The target is an ArnR1-like winged helix-turn-helix domain-containing protein from Archaeoglobus sp.

Its sequence is: MKAGSLASNPNKSRLMEVLLKGDMKEEELLRKIRLPQKTVESLLGELLSEGFVTLSGNVYRITEDGKKALKSLKEDAGGKRR

Our starting antibody Fv, numbered sequentially along each chain, is: VH: QVQLQESGPGLVKPSETLSLTCTVSGGSINLDDYSWGWIRQPPGKGLEWIGSIFDSGSTYYNPSLKSRVTISVDTSKNQFSLKMNSMTAADTAVYYCARGSGFLKLSSGGRNYLKFEYWGQGTLVTVSS VL: QSALTQPPSVSGAPGQRVAISCTGSSANIGKDNLVHWYQQLPRTAPKLLIYGNKVRPSGVPDRFSGSQSGTSASLVITGLQPEDEADYFCQSVDSNLKAAVFGTGTKVTVL

Modelled complex:
């Protein structure tokens, strides 16, 4: 059901897809995602609050909950199958 | 792995300046990745953040203490320090150094995420004549 | 004082559930101001127990859980063990003070 939050904001799932490919600091994330810095910072705050992403050593990492939410979103994108 | 150890005097006279040093081992002080801070705890009481030093050397302090606190880093000795002026009996506490991760957000949303991952063992500082 | 408010003490028998509240304001608890929890065993330094409202660091048992709603946060201990007897502190950042702020602390007693 957390995947519903991702479905309503494609930029959140896009940011998480980037982090799925590798843990990274904000500056590298900004280079890869091509969104305004304030938008990325706001999305990261939401993802941290939802437990989809963590931060340590200034490195952002997707959590297991985040991975599950992305997987659920992809399965729902193929219709109402499950 | 990373360990922090406070050192300095256990006794300070009223009106004098406290100087404490935190020695970091098992890793380097890296302001690009981490912040380095001081927290204190009066005996039998709660925790109070004193301040932290962040990347680029920016420091942030508890507003109630800001006028008399300085935090600095000596990377060549792998140490960071606390200097607190005008000590009083109310400043008697166990003083901890800590490695922090995250930020104190100053503008847009989503980044008030400062946590203290590793702590020193603490050193009791008593302010007495 | 800018402390987050916690009950002074909670108690439970071994195996029971206890909950510790952490109450703040819109300036220090919410979607932009995440809550971390520290366990302080007697005569030791605090140890990070939960961060980012609900994330457990490696080595923290899953009987510890955290949550946040509105301007409050909660730490729950299920299956209470004697070694859980400690002081627990919540902590966040206050956006107005631009400062880290700790909760008043809760002593957990195992009966």
């Amino acid at each position: 059901m957390k995947a519903g939050s991702l479905a309503s904001n494609p930029n959140k799932s896009r940011l998480m897809e980037v982090l799925l490919k590798g843990d990274m600091k904000e500056e590298e994330l900004l280079r890869k995602i091509r969104l305004p810095q304030k938008t990325v910072e706001s999305l990261l705050g939401e993802l941290l609050s939802e437990g989809f992403v963590t931060l340590s050593g200034n490195v952002y990492r997707i959590t297991e909950d985040g991975k599950k939410a992305l997987k659920s979103l992809k399965e729902d994108a193929g219709g109402k199958r499950r | 792995q990373v360990q922090l150890q406070e050192s300095g005097p256990g006794l300070v006279k009223p009106s004098e300046t406290l100087s404490l040093t935190c020695t970091v081992s098992g890793g380097s002080i890296n302001l690009d990745d981490y912040s380095w801070g001081w927290i204190r705890q009066p005996p039998g009481k709660g925790l109070e953040w004193i301040g932290s030093i962040f990347d680029s050397g920016s420091t942030y302090y508890n507003p109630s203490l800001k006028s008399r606190v300085t935090i600095s880093v000596d990377t060549s000795k792998n140490q960071f320090s606390l200097k607190m002026n005008s000590m009083t009996a109310a400043d008697t506490a166990v003083y901890y150094c800590a490695r922090g991760s995250g930020f104190l957000k100053l503008s847009s949303g989503g980044r008030n995420y400062l946590k203290f991952e590793y702590w020193g063992q603490g050193t009791l500082v008593t302010v007495s004549s | 004082q800018s402390a987050l408010t916690q009950p002074p003490s909670v108690s439970g028998a071994p195996g029971q559930r206890v909950a510790i509240s952490c109450t703040g304001s819109s300036a220090n608890i919410g979607k932009d101001n995440l809550v971390h929890w520290y366990q302080q065993l007697p005569r030791t330094a605090p140890k990070l127990l939960i961060y980012g409202n609900k994330v457990r660091p490696s080595g923290v048992p899953d009987r510890f859980s955290g949550s946040q709603s509105g301007t409050s946060a909660s730490l729950v201990i299920t299956g209470l063990q004697p070694e859980d007897e400690a002081d627990y502190f919540c902590q966040s950042v206050d956006s107005n003070l631009k400062a880290a702020v700790f909760g008043t602390g809760t002593k957990v007693t195992v009966l």

Every structure and every effect on binding here comes from computational prediction, not from measurement.

We begin with VH S108D, in CDR-H3, where the serine hydrogen-bonds to target Glu41. Against the starting design, our reference, this is predicted to be harmful. The variant cannot be placed reliably, plausibly because we have set one carboxylate beside another.

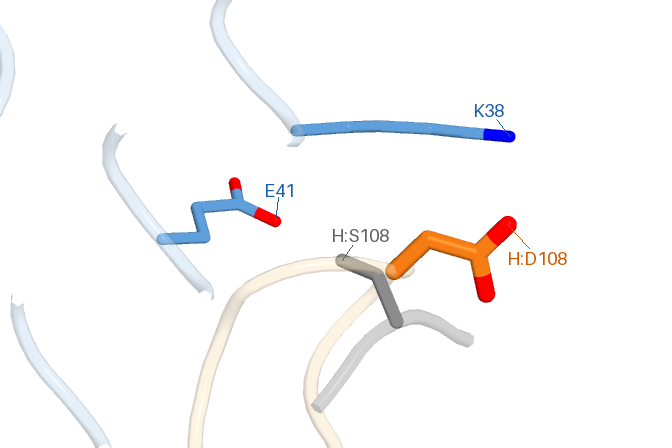
VH S108D is overlaid near target Lys38 and Glu41, with the old side chain gray, the new one orange and the target blue. These views use one predicted model apiece and draw its polar contacts as dashes; the discussion ignores those that don't recur across predictions.

Next is VH D32H, in CDR-H1, whose backbone hydrogen-bonds to target Asn58. The mutation is predicted to be neutral, so the reference stays. Histidine keeps that bond, which needs no particular side chain.

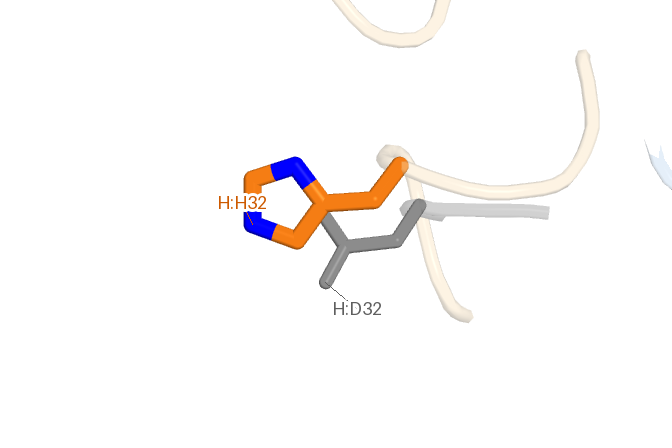
VH D32H has no target residue near enough to draw.

Now we combine VH G102N, VH G109R and VL N53T. The old residues graze target Leu55 and Asn58, Glu41 and Ser42, and Ser49, respectively. The modelled interaction gets weaker. No dependable complex emerges, perhaps because the glycine sites lack room.

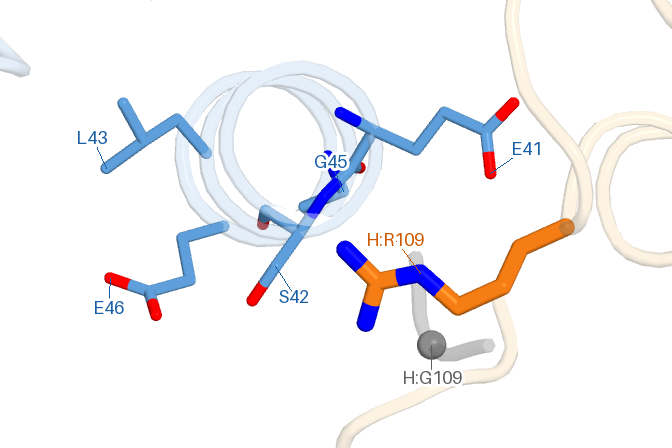
VH G109R is overlaid near target Glu41, Ser42 and Glu46.

Take VH D33I with VH K115W. The aspartate forms a salt bridge with target Lys25 and contacts Gly57 and Asn58; the lysine hydrogen-bonds to the backbone of target Leu55. This is a better predicted binder and becomes the reference. VH Ile33 rests against target Val59 and pairs backbones with Asn58, VH Trp115 covers target Leu55, and VH Asp32 takes over the salt bridge. The pair probably helps by burying nonpolar surface while preserving the charge pairing.

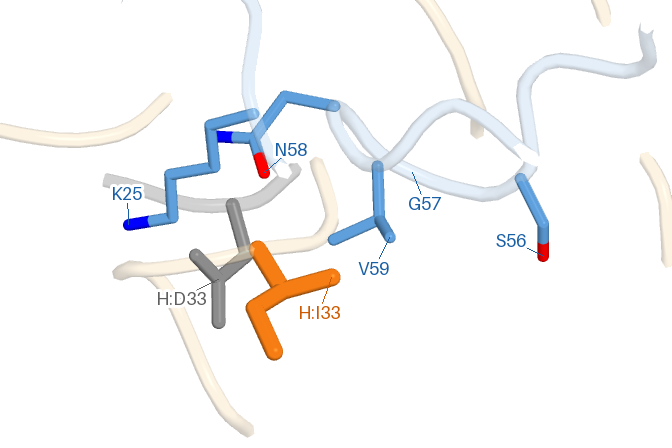
VH D33I sits near target Lys25, Asn58 and Val59.

Then come VH S101H and VL V55I. The serine lies against target Gly57 and bonds to its backbone, while the valine skims target Leu48, Gly51 and Thr54. Together they are predicted to be strongly deleterious. No clear binding mode remains; a ring may not fit where serine did.

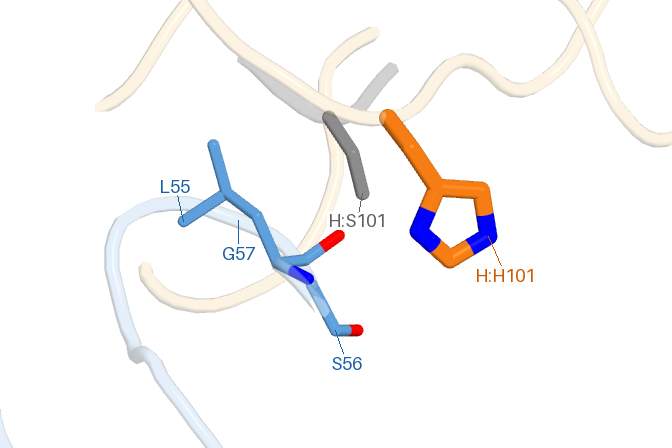
VH S101H appears with target Leu55, Ser56 and Gly57.

What about VH Y34R, VH G102F and VL L34D? The tyrosine leans on target Gly57, the glycine pairs backbones with it, and the leucine contacts target Leu48. We get a much poorer predicted binder, with no trustworthy placement. Crowding of the target loop and a charge beside its leucine are both plausible causes.

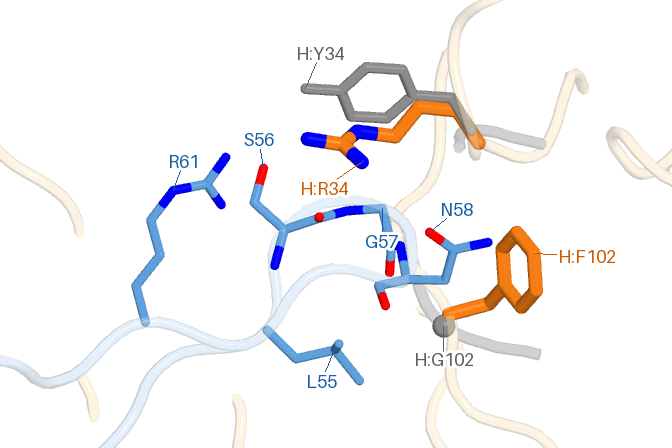
VH Y34R and G102F are overlaid near target Gly57 and Asn58.

Consider VH D32Y, VH D55G and VL Y51F. VH Asp32 holds target Lys25 and Asn58, VH Asp55 brushes that asparagine, and the framework tyrosine rests on target Thr54. The modelled interaction gets far weaker. The geometry is unresolved, though removing the charge that pairs with target Lys25 may contribute.

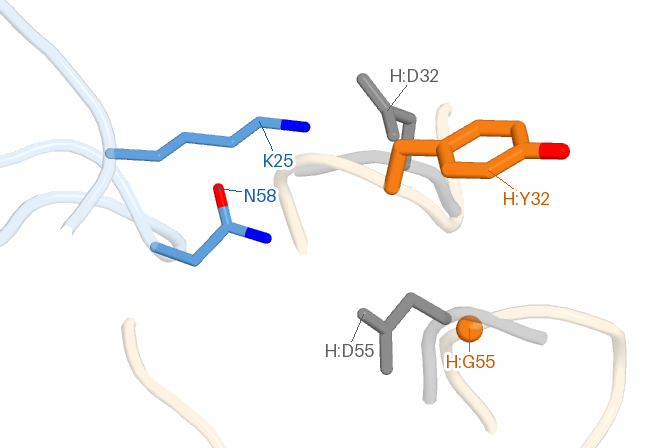
VH D32Y and D55G are overlaid near target Lys25 and Asn58.

VL Y51F also appears with VL G52S, changing the ring on target Thr54 and a glycine bordering target Leu48 and Ser49. This pair is predicted to be deleterious. Phenylalanine only grazes target Thr54 and Leu55, serine adds little, and VH Arg111 loses its salt bridge to target Glu26. The fit may loosen across both chains.

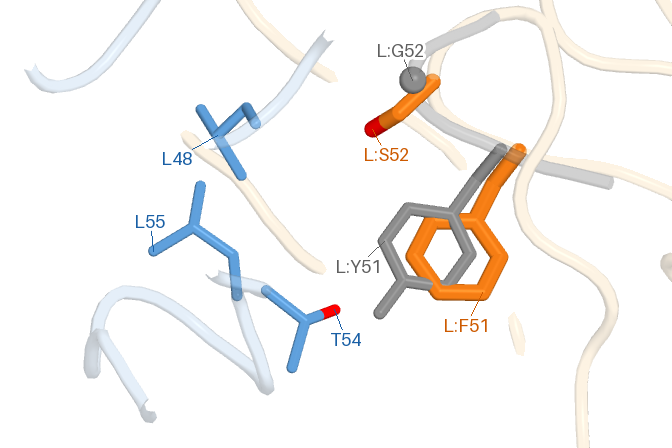
VL Y51F and G52S face target Leu48, Thr54 and Leu55.

In VH S101Q, VH G102Y and VL N53Y, each old residue makes a hydrogen bond: the VH pair to target Gly57, the asparagine to target Ser49. Predicted binding is much poorer. No reliable arrangement appears, and added bulk beside target Gly57 is again a suspect.

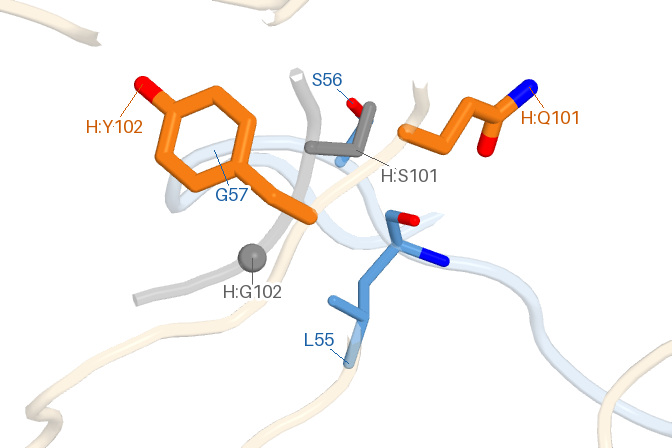
VH S101Q and G102Y appear with target Leu55, Ser56 and Gly57.

Now VH G102A adds a methyl at the glycine bonded to target Gly57, and VH K105I replaces a lysine paired with target Glu41. The combination is predicted to be very harmful, leaving the complex uncertain. Even alanine may be too large, but the missing charge could equally be responsible.

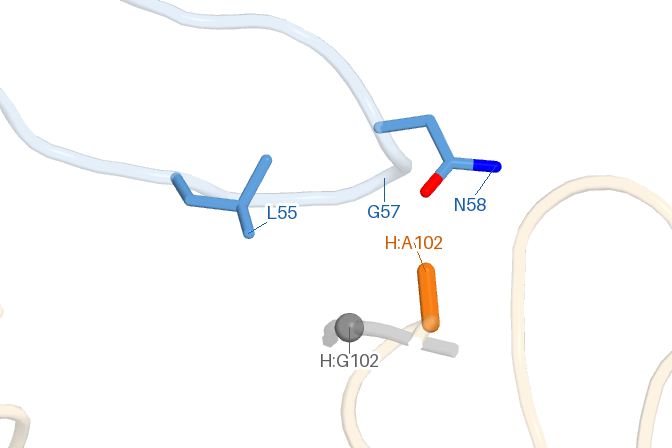
VH G102A lies by target Leu55, Gly57 and Asn58.

VH W115V shrinks the side chain covering target Leu55. It is predicted to be harmless, with no gain, so the reference keeps tryptophan. Valine makes no lasting contact, but VH Tyr113 reaches that leucine and may compensate. The earlier gain may therefore owe more to VH Ile33, or to removing VH Lys115, than to the indole ring.

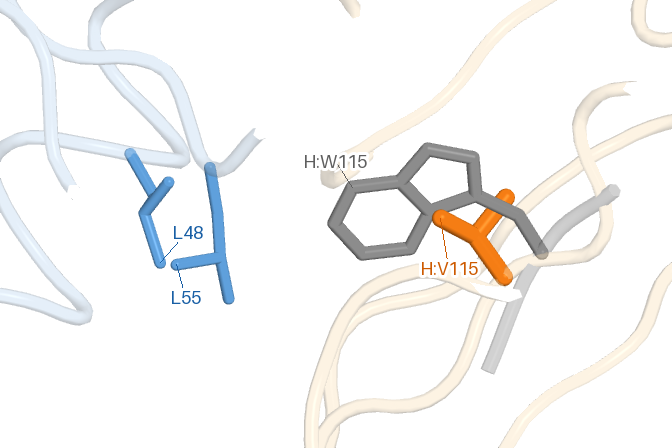
VH W115V is shown with target Leu48 and Leu55.

With VH S108Y we return to a serine that, in this reference, has no persistent partner. The mutation is predicted to be beneficial, and we carry it forward. Tyrosine has no regular partner either, so direct contacts don't explain the gain. The loop may settle differently: VH Phe103 now meets target Glu26, Asn58 and Tyr60, while the salt bridges of CDR-H3 rearrange.

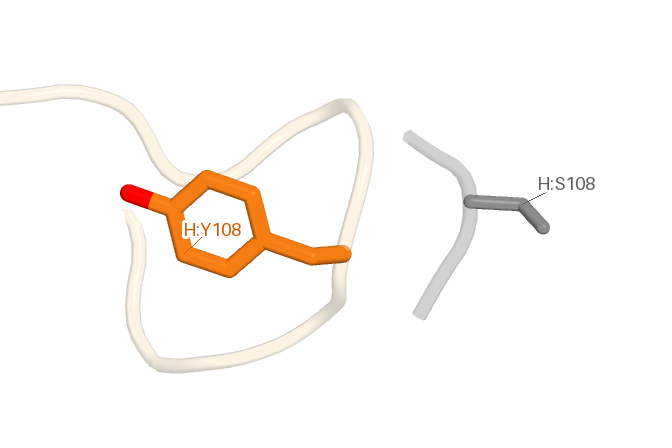
VH S108Y is shown with no target residue in drawing range.

Next we have VH G110I, VH R111K and VL Y51R. The glycine skims target Gln37 and Glu41, the arginine lies against and hydrogen-bonds to that glutamate, and the tyrosine now just brushes target Leu48 and Leu55. The modelled interaction weakens sharply. Without a credible complex, we cannot say which mutation is responsible.

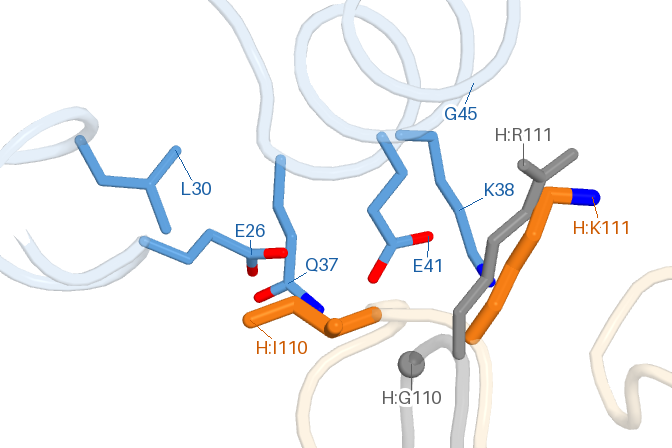
VH G110I and R111K are overlaid near target Gln37, Glu41 and Gly45.

VH R111K alone keeps the positive charge beside target Glu41. It gives a poorer predicted binder. Lysine touches target Glu41 and Ser42 but lacks the hydrogen bond, and VH Phe103 loses its recent contacts. Arginine's reach and shape seem to matter beyond its charge.

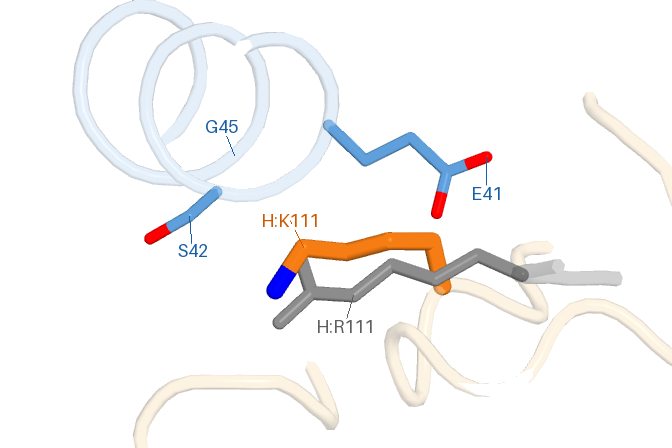
VH R111K faces target Glu41, Ser42 and Gly45.

VH G110I and VL Y51R, both at lightly contacting sites, now join VL V55P, whose valine rests on target Leu48. This is predicted to be highly deleterious, even with VH Arg111 intact. The placement is unreliable; proline might distort CDR-L2, or the new arginine might sit badly beside the target's leucines.

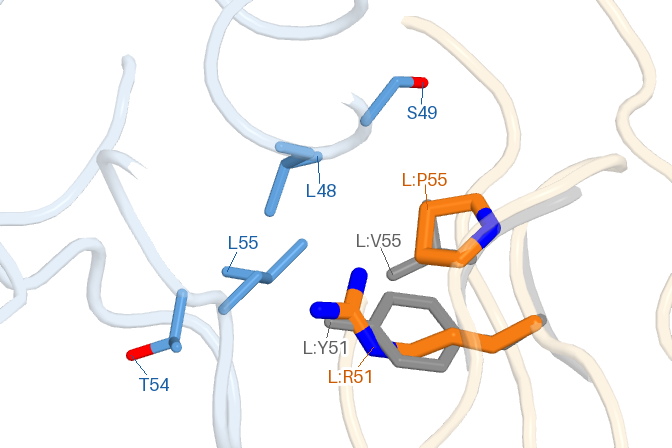
VL Y51R and V55P are overlaid near target Leu48, Thr54 and Leu55.

Turn to VH K105F, VH Y113G and VL K31D. The VH lysine now pairs with target Glu26, the tyrosine covers target Leu55, and the VL lysine sits near the similarly charged target Lys38. The variant is a far poorer predicted binder, with no settled orientation. Losing a salt bridge and an aromatic contact probably outweighs any relief of repulsion.

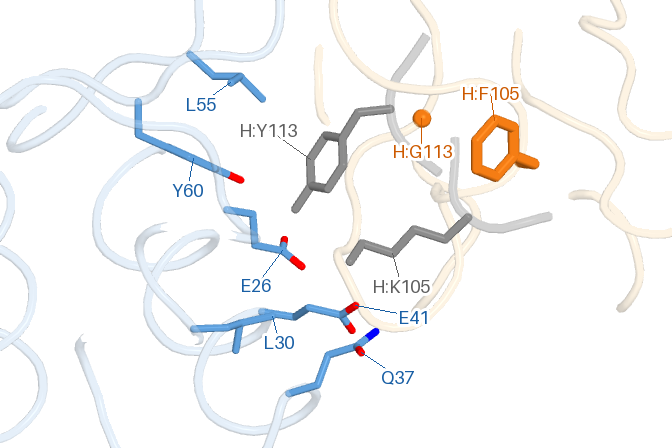
VH K105F and Y113G are overlaid near target Glu26 and Leu55.

Within CDR-H3, take VH R99Y, R111L and W115Y. The old residues respectively graze target Ser56, bond to Glu41 and cover Leu55. Here the modelled interaction gets much weaker. The antibody shifts: VH Tyr99 finds no stable partner, VH Leu111 meets target Gly45 and Leu48, and VH Tyr115 bonds to the backbone of target Leu55. CDR-H1 loses contacts with target Lys25 and Val59, suggesting that the new contacts come at the expense of the overall fit.

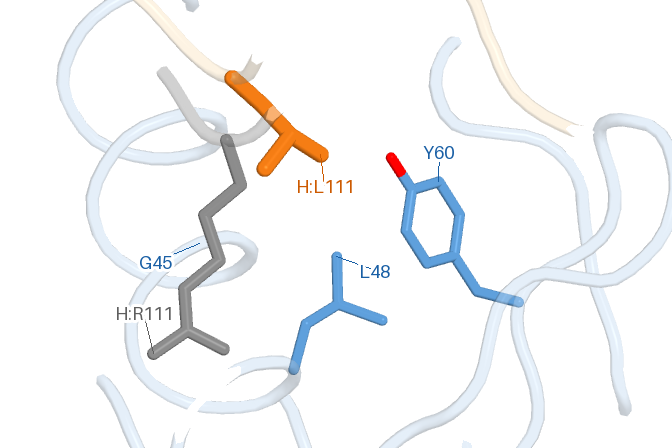
VH R111L appears with target Gly45, Leu48 and Tyr60.

Now consider VH K105R, VL D32I and VL Y51H. The lysine pairs with target Glu26, the aspartate lies near the negative target Glu41, and the tyrosine skims target Leu48 and Leu55. The set is predicted to be helpful and becomes the reference. Arginine keeps the salt bridge, isoleucine removes a likely repulsion without making lasting contact, and histidine both touches and hydrogen-bonds to target Thr54. VH Tyr113 and VL Leu34 also close onto target Leu48. Any of the three mutations could contribute.

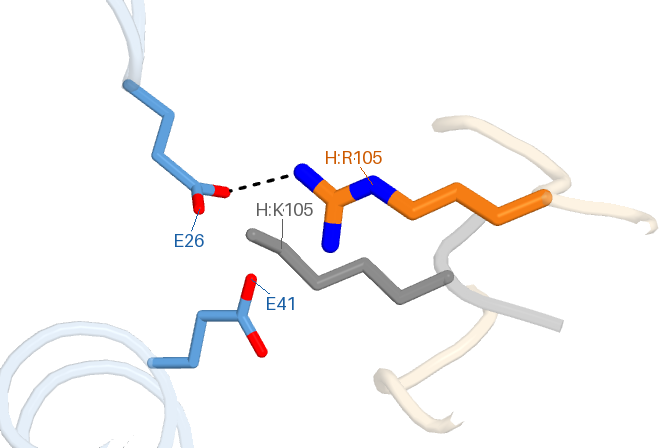
VH K105R is shown with target Glu26 and Glu41.

That variant is our best overall, carrying VH D33I, K105R, S108Y and K115W with VL D32I and Y51H. It is a far better predicted binder than the start, and its interface is modelled with confidence.

Its sequence is: VH: QVQLQESGPGLVKPSETLSLTCTVSGGSINLDIYSWGWIRQPPGKGLEWIGSIFDSGSTYYNPSLKSRVTISVDTSKNQFSLKMNSMTAADTAVYYCARGSGFLRLSYGGRNYLWFEYWGQGTLVTVSS VL: QSALTQPPSVSGAPGQRVAISCTGSSANIGKINLVHWYQQLPRTAPKLLIHGNKVRPSGVPDRFSGSQSGTSASLVITGLQPEDEADYFCQSVDSNLKAAVFGTGTKVTVL

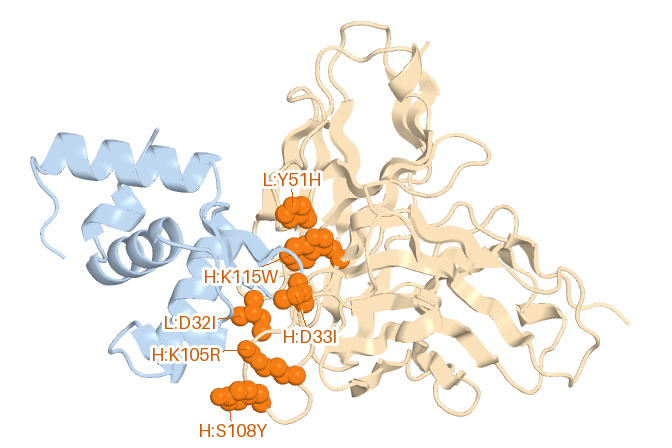
The final complex shows the target in pale blue, the binder in pale orange and the mutated side chains as orange spheres.

So what does this target want? At its Gly57 and Asn58 loop, the predictions favor close backbone hydrogen bonding, supplied by VH Asp32, Ile33 and the small Ser101 and Gly102, with VH Tyr34 alongside. They favor nonpolar cover for target Val59, Leu48 and Leu55 from VH Ile33, VH Tyr113 and VL Leu34, while VH 115 accepts tryptophan or valine. Near target Glu26 and Glu41, they favor a positive side chain at VH 105 and specifically arginine at VH 111, with tyrosine at VH 108 apparently helping indirectly. Polar VL His51, Asn53 and Lys54 complete the interface by bonding to target Thr54, Ser49 and Glu50.

The predictions argue against acidic residues near target Glu41 and against replacing VH Arg111. They also disfavor enlarging VH Ser101 or Gly102 and stripping the cover from the target's leucines, though those warnings rest on combined mutations.